The starting design is a helical minibinder of 93 residues, which lays its second and third helices against a Clp R domain-containing protein from Actinomycetes. All structures and binding outcomes described here are computed, not measured.

Target sequence: MQVQQTDRMSTAVRAARELAASQGSPELFTIHLLTVLSAQNDSTFSALLVANDVDLKAFHEFSANRSRQMIPPTSRKSADAIRPSGEHASLLEDAAVEMAEIGDSRLGTEHVLLAALKYRPGKGAWAVFGLSYPPVRKSLDAIRKNTAV

Starting design: GVKEILEELMRLVKEAEKKYEELENDPELRTKEAFDEVYDVIDEIFVARNELRRARKKEPMTEEQKKEYKETLELFEEVNRKFNEMFDAWKAQ

Backbone model:
């Protein structure tokens, strides 16, 4: 990963490693990142969810439950020792592609959401909350238009 | 509509509470499969909560419905918290 992250994104990754460590996870997985991203009330990630009729508290609770359910408590690594799983690293690479396609220069929380919806559709959070790429991508344009004045 | 979705949410939360209590009362029932069953009900609760959020934008809740919704969410939050604590302890054995 050679792309510069926004402050919100860097903060989220650090918090996700702390969550993974607290749960005994051997690696940092996407579900840890989604859990902490949904707790950032001011982020573009959260604004996009709200714009698409998602209850942020519910999304956070769902993601937190999934992080518990999918990761056995087998590790005592500190947050600083937690390394990204291949799945997490691949998502950040896809997010950088999405960032470049949109014409942005820093990897933000919105690019993670958009990449997840575009390249990792499935039953999990996306199915539960009725999220898909096209409406969320359109919402980003709308949010940026309203704040670009 | 709002009425039907709220009734389903209430039913699901009571079902989750009942399943949790069965595991609380009999530790021999605590298996991965039993925990997964509770999480399956909780997933349905999240679906219903999202559906209700969308429905209430089109049809405002009455004051009675708002009270029932608040009480149901408070119960769910307590059940979810206790269930996650039980699951975390079980995993650590």
């Amino acid at each position: 990963m050679q792309v510069q992250q926004t402050d919100r994104m860097s903060t989220a990754v650090r918090a996700a490693r702390e969550l993974a460590a607290s749960q005994g996870s051997p690696e940092l997985f996407t579900i840890h990142l989604l859990t902490v991203l949904s707790a950032q009330n001011d982020s573009t990630f959260s604004a996009l969810l709200v714009a698409n009729d998602v209850d942020l508290k519910a999304f956070h609770e769902f993601s937190a439950n999934r992080s518990r359910q999918m990761i056995p408590p087998t590790s005592r690594k500190s947050a600083d020792a937690i390394r990204p799983s291949g799945e997490h690293a691949s998502l950040l690479e896809d997010a950088a592609v999405e960032m470049a396609e949109i014409g942005d220069s820093r990897l933000g929380t919105e690019h993670v959401l958009l990449a997840a919806l575009k390249y990792r559709p499935g039953k999990g959070a996306w199915a539960v909350f009725g999220l898909s790429y096209p409406p969320v991508r359109k919402s980003l344009d709308a949010i940026r238009k309203n704040t670009a004045v | 509509g709002v009425k039907e979705i709220l009734e389903e949410l209430m039913r699901l939360v009571k079902e989750a509470e009942k399943k949790y209590e069965e595991l609380e009362n009999d530790p021999e029932l605590r298996t991965k499969e039993a925990f997964d069953e509770v999480y399956d009900v909780i997933d349905e609760i999240f679906v219903a909560r999202n559906e209700l959020r969308r429905a209430r934008k089109k049809e405002p809740m009455t004051e009675e419905q708002k009270k029932e919704y608040k009480e149901t969410l408070e119960l769910f939050e307590e059940v979810n918290r206790k269930f996650n604590e039980m699951f975390d302890a079980w995993k650590a054995q």

At the centre of the interface, binder F46 rests on target A58, E61 and F62, while binder V47 and N50 reach target V128 and F129. To one side, binder R49, R53, R54 and K57 meet the acidic target loop containing D53 and D55. To the other, binder Y39, N84, F87 and D88 line the target helix bearing N65, R68 and Q69. Each candidate carries substitutions in the binder and is compared with the parent sequence, the best design up to that point.

Candidate K57V gives a large loss of predicted affinity. Binder K57 forms a salt bridge with target D53, whereas the short, uncharged valine holds no steady contact. Binder R54 picks up a salt bridge to the same aspartate, but this apparently cannot replace the lysine.

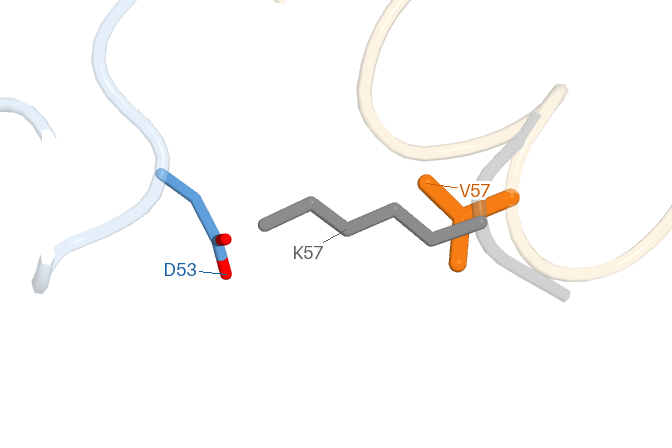
K57V beside target D53, with the old side chain in gray, the new one in orange and the target in blue. In every panel, a dashed line is a polar contact in that particular model; the discussion ignores those that don't recur across predictions.

With D88T, predicted binding comes out about equal to that of the parent sequence, which is retained. The salt bridge to target R68 gives way to a glancing contact from threonine, suggesting that this ion pair contributes little.

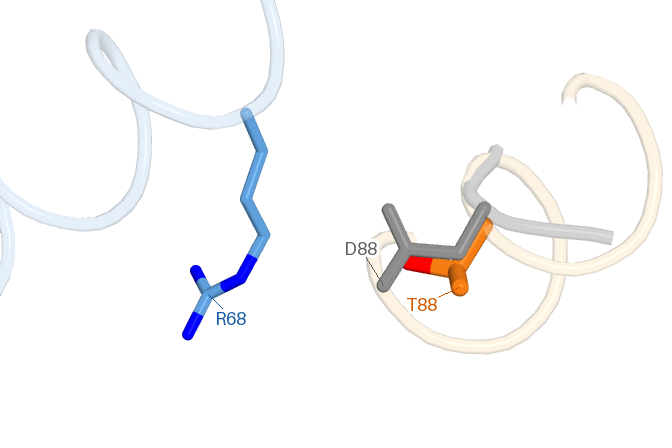
D88T with target R68.

Following F46E+A92L, the modelled complex is much less stable. The glutamate still lies against target A58 and E61, but loses the phenylalanine's contact with F62 and brings a negative charge close to E61. Binder V47 also leaves target V128. Since the new leucine only grazes target R76, the acid is the likelier cause, although it is not tested alone.

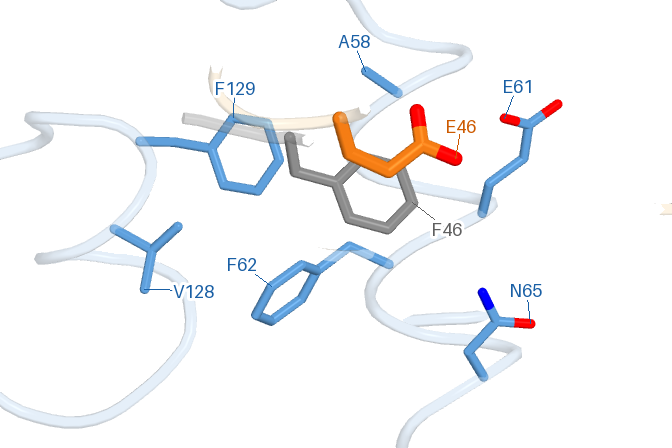
F46E among target A58, E61, F62, N65, V128 and F129.

R53Q registers as a gain in predicted affinity and becomes the parent sequence. The arginine lies along target D53, V54 and D55 and hydrogen-bonds to the D53 backbone, while the glutamine rests on D55 alone. The contacts do not explain the gain, but they suggest that a positive charge is dispensable here.

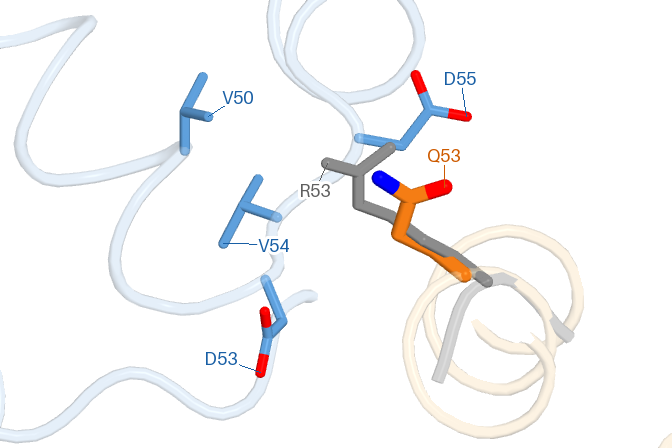
R53Q with target V50, D53, V54 and D55.

Candidate Y39F+N84D gives a large drop in predicted affinity. Without its hydroxyl, the ring at binder position 39 keeps target Q69 but loses N65. The aspartate at 84 trades a hydrogen bond to N65 for a salt bridge with target R68, which binder D88 then loses. Binder R49 also loses its bridge to target D55. Both substitutions withdraw from N65, a possible source of the cost.

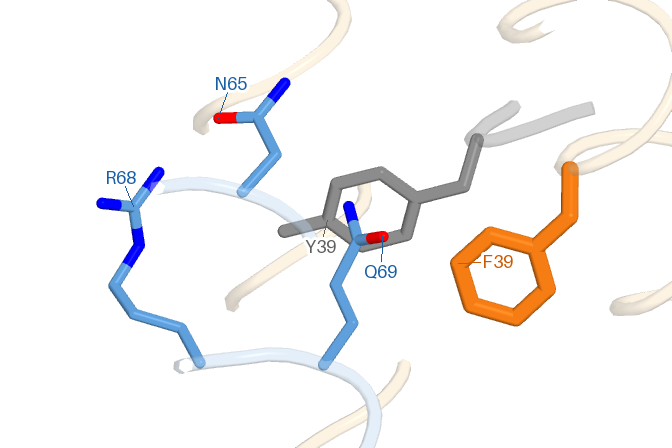
Y39F with target N65, R68 and Q69.

With R49I+Y69S, binding is predicted to be weaker than for the parent sequence. Binder R49 pairs with target D55 and E61 and lies on A58, whereas isoleucine only skims D55 and A58. The serine gives up the tyrosine's faint contact with D55, and binder N50 loses its hydrogen bond to the target F129 backbone. A nonpolar side chain may suit this acidic surface poorly, though the two substitutions are not separated.

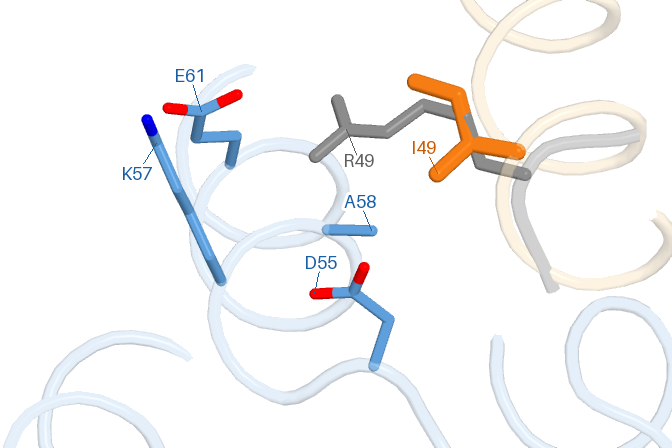
R49I with target D55, K57, A58 and E61.

Following R49H+N80G+D88A+K91R, the complex is predicted to be far less stable, and no reliable binding mode emerges. The replaced residues supply salt bridges to target D55, E61 and R68, and hydrogen bonds to N65 and the R68 backbone. Glycine also tends to weaken helices, but the loss cannot be assigned to any one substitution.

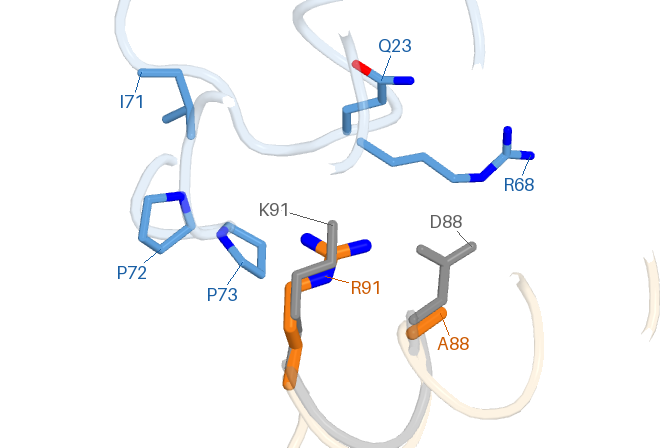
K91R and D88A, laid onto the earlier design's pose, with target Q23, R68, I71, P72 and P73.

R54Y+N80Y+N84F+K91F registers as a large loss of predicted affinity, again with an uncertain placement. Aromatic rings replace side chains that hydrogen-bond to target N65 and to the backbone of target N52, F129 and R68. Together they may be too bulky for these polar sites.

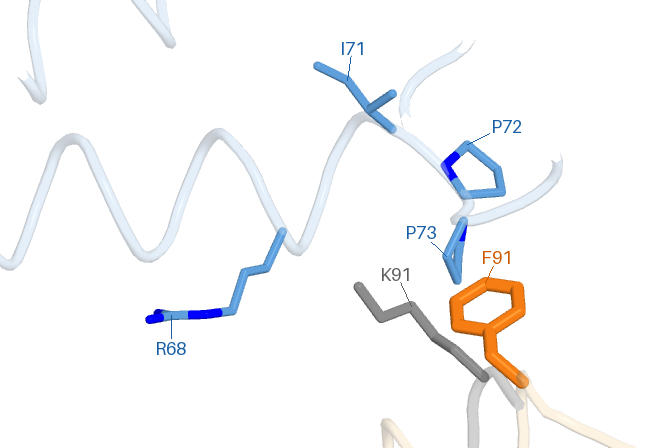
K91F with target R68, I71, P72 and P73.

Candidate D36Q+F46D lowers predicted affinity sharply. Binder position 36 only brushes target Q69 with either side chain. The aspartate at 46 touches target A58 and hydrogen-bonds to the F62 backbone, but gives up the ring's packing on E61 and F62 and sits near the like charge of E61. Binder N50, E77 and N80 also lose polar contacts. As with glutamate, an acid at 46 is the probable cause.

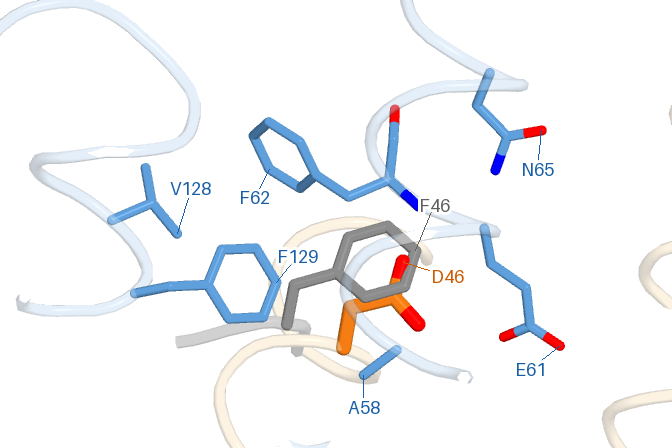
F46D among target A58, E61, F62, N65, V128 and F129.

With N50T+Q53R, predicted binding is about level with the parent sequence, which stays in place. Threonine still rests on target F129, but its backbone hydrogen bond moves from F129 to V128. The restored arginine forms a salt bridge with target D53, while binder R54 loses contacts with target N52 and D53. Gains and losses may cancel.

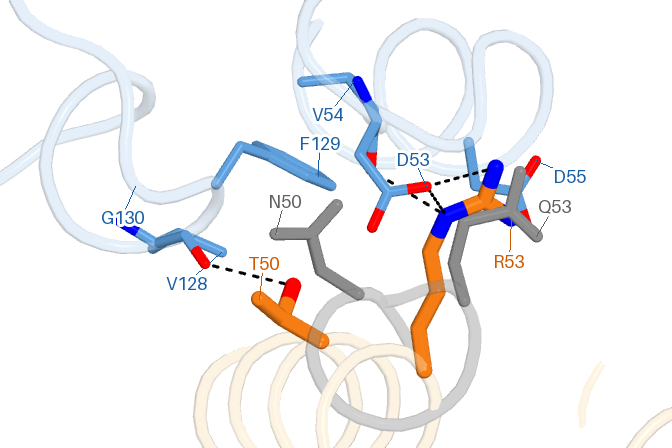
N50T and Q53R with target D53, V54, D55, V128, F129 and G130.

Following D36T+I42L+N80M+N84D, the modelled complex is much less stable and its arrangement cannot be trusted. In the parent sequence, binder D36 and I42 make only marginal contacts, whereas N80 and N84 hydrogen-bond to target N65. Replacing both asparagines is a plausible cause, though not an isolated one.

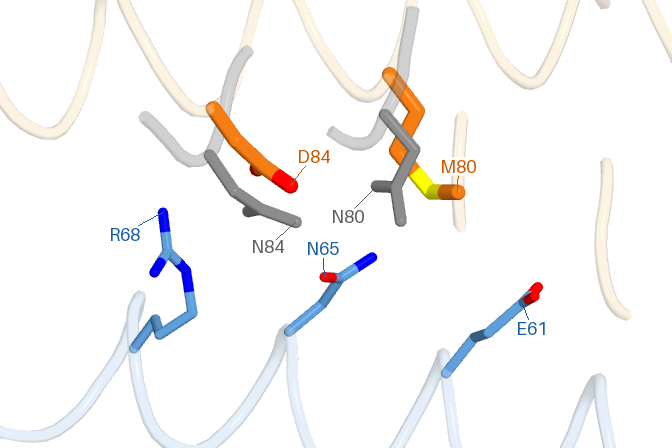
N84D and N80M with target E61, N65 and R68.

F46L+V47I+R49Q+Q53T registers as a gain in predicted affinity and is carried forward as the parent sequence. Leucine keeps the phenylalanine's contacts with target A58, E61 and F62, so an aromatic ring appears unnecessary. The larger isoleucine settles on target V128, which valine only grazes in the preceding design. Binder Q49 gives up the arginine's salt bridges, but both it and T53 hydrogen-bond to target D55. Elsewhere, binder N80 shifts its hydrogen bond from target N65 to E61. The gain belongs to the set as a whole.

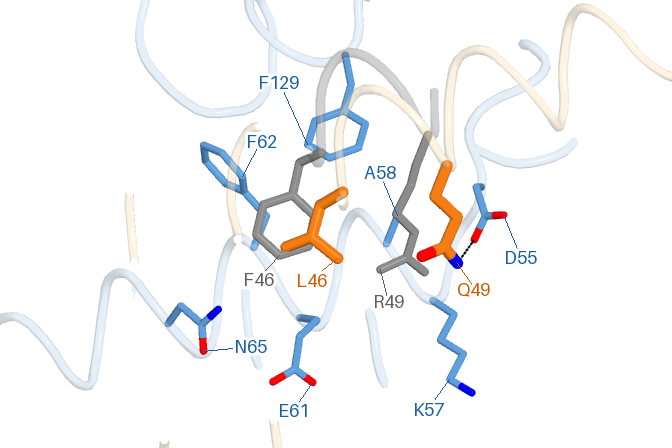
F46L and R49Q with target D55, K57, A58, E61, F62, N65 and F129.

Candidate D43A+N80H raises predicted affinity and becomes the parent sequence. Alanine gives up a salt bridge to target R66 but stays against F62, where a small, helix-favoring nonpolar residue may be more comfortable than an acid. Histidine lies on target E61 and restores a hydrogen bond to N65. Binder K32 gains a hydrogen bond to the target Q69 backbone and binder D88 pairs with target R68, while binder Q49 leaves target D55. Either substitution, or both, may be responsible.

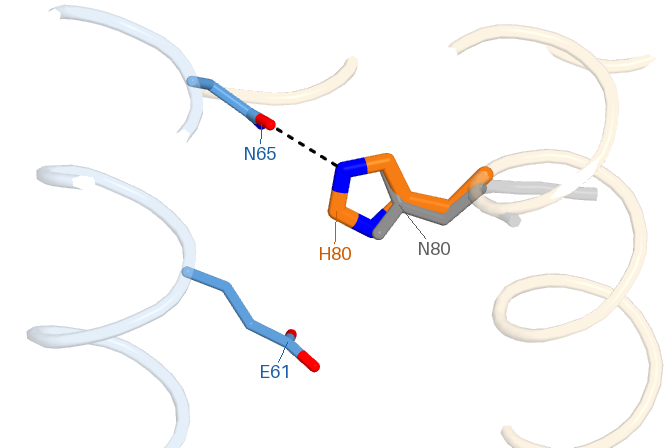
N80H with target E61 and N65.

With H80Y, predicted binding comes out weaker than for the parent sequence. Tyrosine still rests on target E61 but lacks the hydrogen bond to N65. Further along the helix, binder F87 leaves target R68 and Q69, and binder K91 loses its hydrogen bond to the R68 backbone. The larger ring may displace the third helix, a cost that new contacts from binder I47 and N84 do not appear to offset.

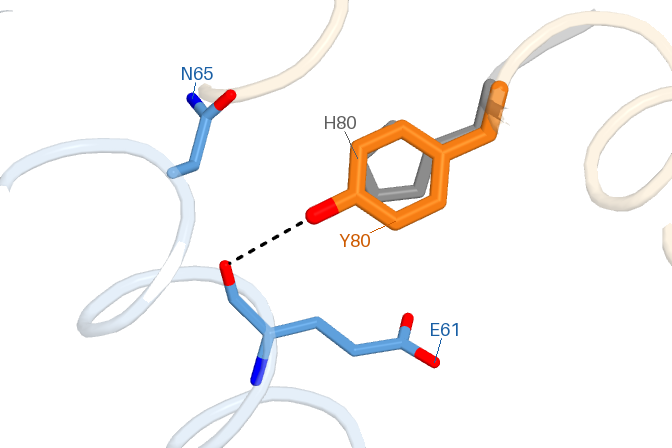
H80Y with target E61 and N65.

Following D36Q, the modelled complex is about equally stable, and the parent sequence is kept. The hydrogen bond to target Q69 fades to a light touch, and binder K32 loses its bond to the Q69 backbone. These contacts appear to matter little, which supports attributing the earlier D36Q+F46D loss to position 46.

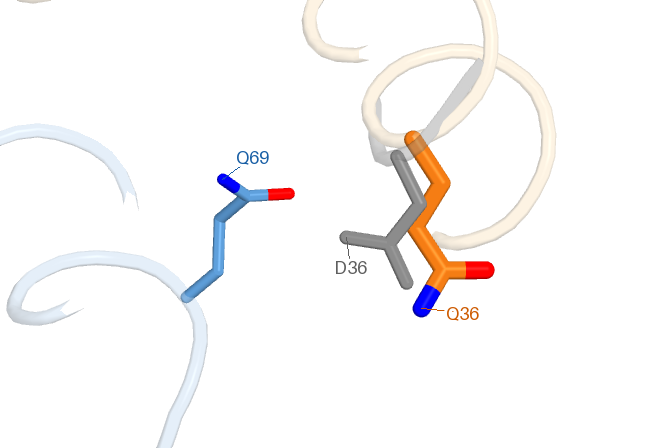
D36Q with target Q69.

N50F registers as a large loss of predicted affinity, with no dependable bound structure. In the parent sequence, the asparagine sits between target D55 and F129 and hydrogen-bonds to the D55 backbone. Phenylalanine cannot make that bond and is probably too large for the space, consistent with the earlier tolerance of the small, polar threonine.

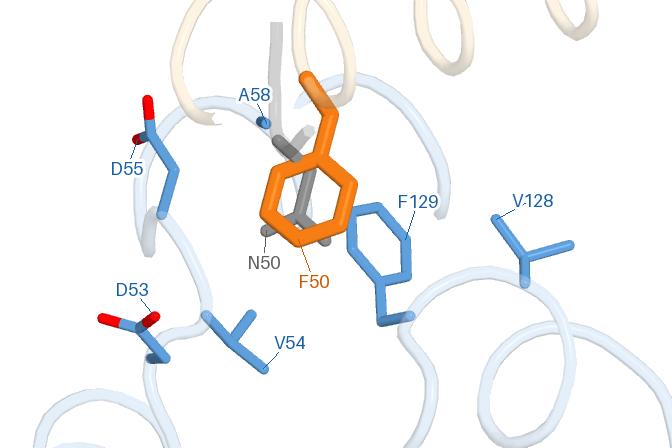
N50F among target D53, V54, D55, A58, V128 and F129.

Candidate A43R+L46Y+I47L+H80N gives a large loss of predicted affinity. Arginine stays on target F62, tyrosine keeps the leucine's contacts and adds a hydrogen bond to target N65, and the leucine at 47 reaches both target V128 and F129. However, the asparagine at 80 only grazes target E61 and N65, and binder K32, N50 and D88 lose contacts. Removing the histidine and placing a positive charge near target R66 may both contribute, but the contacts do not single out a cause.

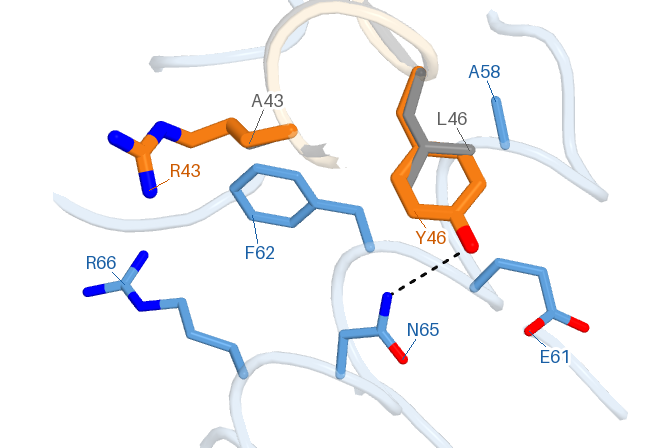
L46Y and A43R with target A58, E61, F62, N65 and R66.

The best design overall carries D43A+F46L+V47I+R49Q+R53T+N80H relative to the start. It is predicted to bind far better, and its interface is modelled with confidence.

Final design: GVKEILEELMRLVKEAEKKYEELENDPELRTKEAFDEVYDVIAEILIAQNELTRARKKEPMTEEQKKEYKETLELFEEVHRKFNEMFDAWKAQ

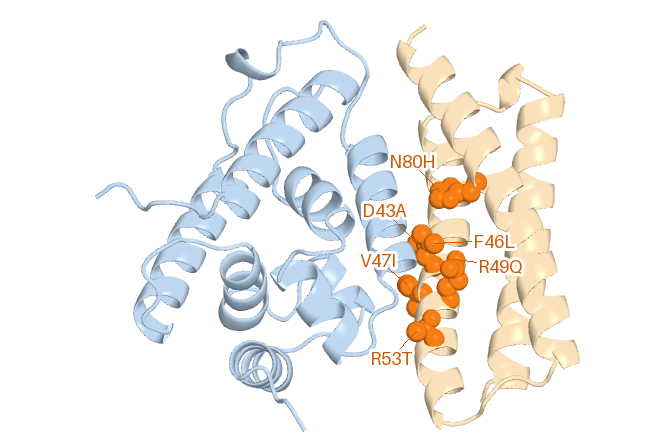
The whole final complex, with the target in pale blue, the binder in pale orange and the side chains that differ from the start as orange spheres.

For this target, the predictions favor a compact nonpolar centre: alanine at binder position 43, leucine at 46 and isoleucine at 47, covering target A58, F62 and V128, although each was introduced alongside other substitutions. Beside the acidic target loop, they favor lysine at binder 57 to pair with target D53, a small hydrogen-bonding residue at 50, and neutral polar residues at 49 and 53. The best design also keeps binder R54 bonded to the target backbone. Along the target helix, the predictions favor histidine at binder 80, spanning target E61 and N65, with binder Y39 and N84 retained. Binder positions 36 and 88 appear more forgiving.

The predictions disfavor an acid at binder 46 next to target E61, a large ring at 50, tyrosine at 80 and the loss of the lysine at 57. Salt bridges alone are a poor guide, since the best design gives up those from binder 43 and 49 to target R66, D55 and E61 and is still expected to bind much more strongly than the start.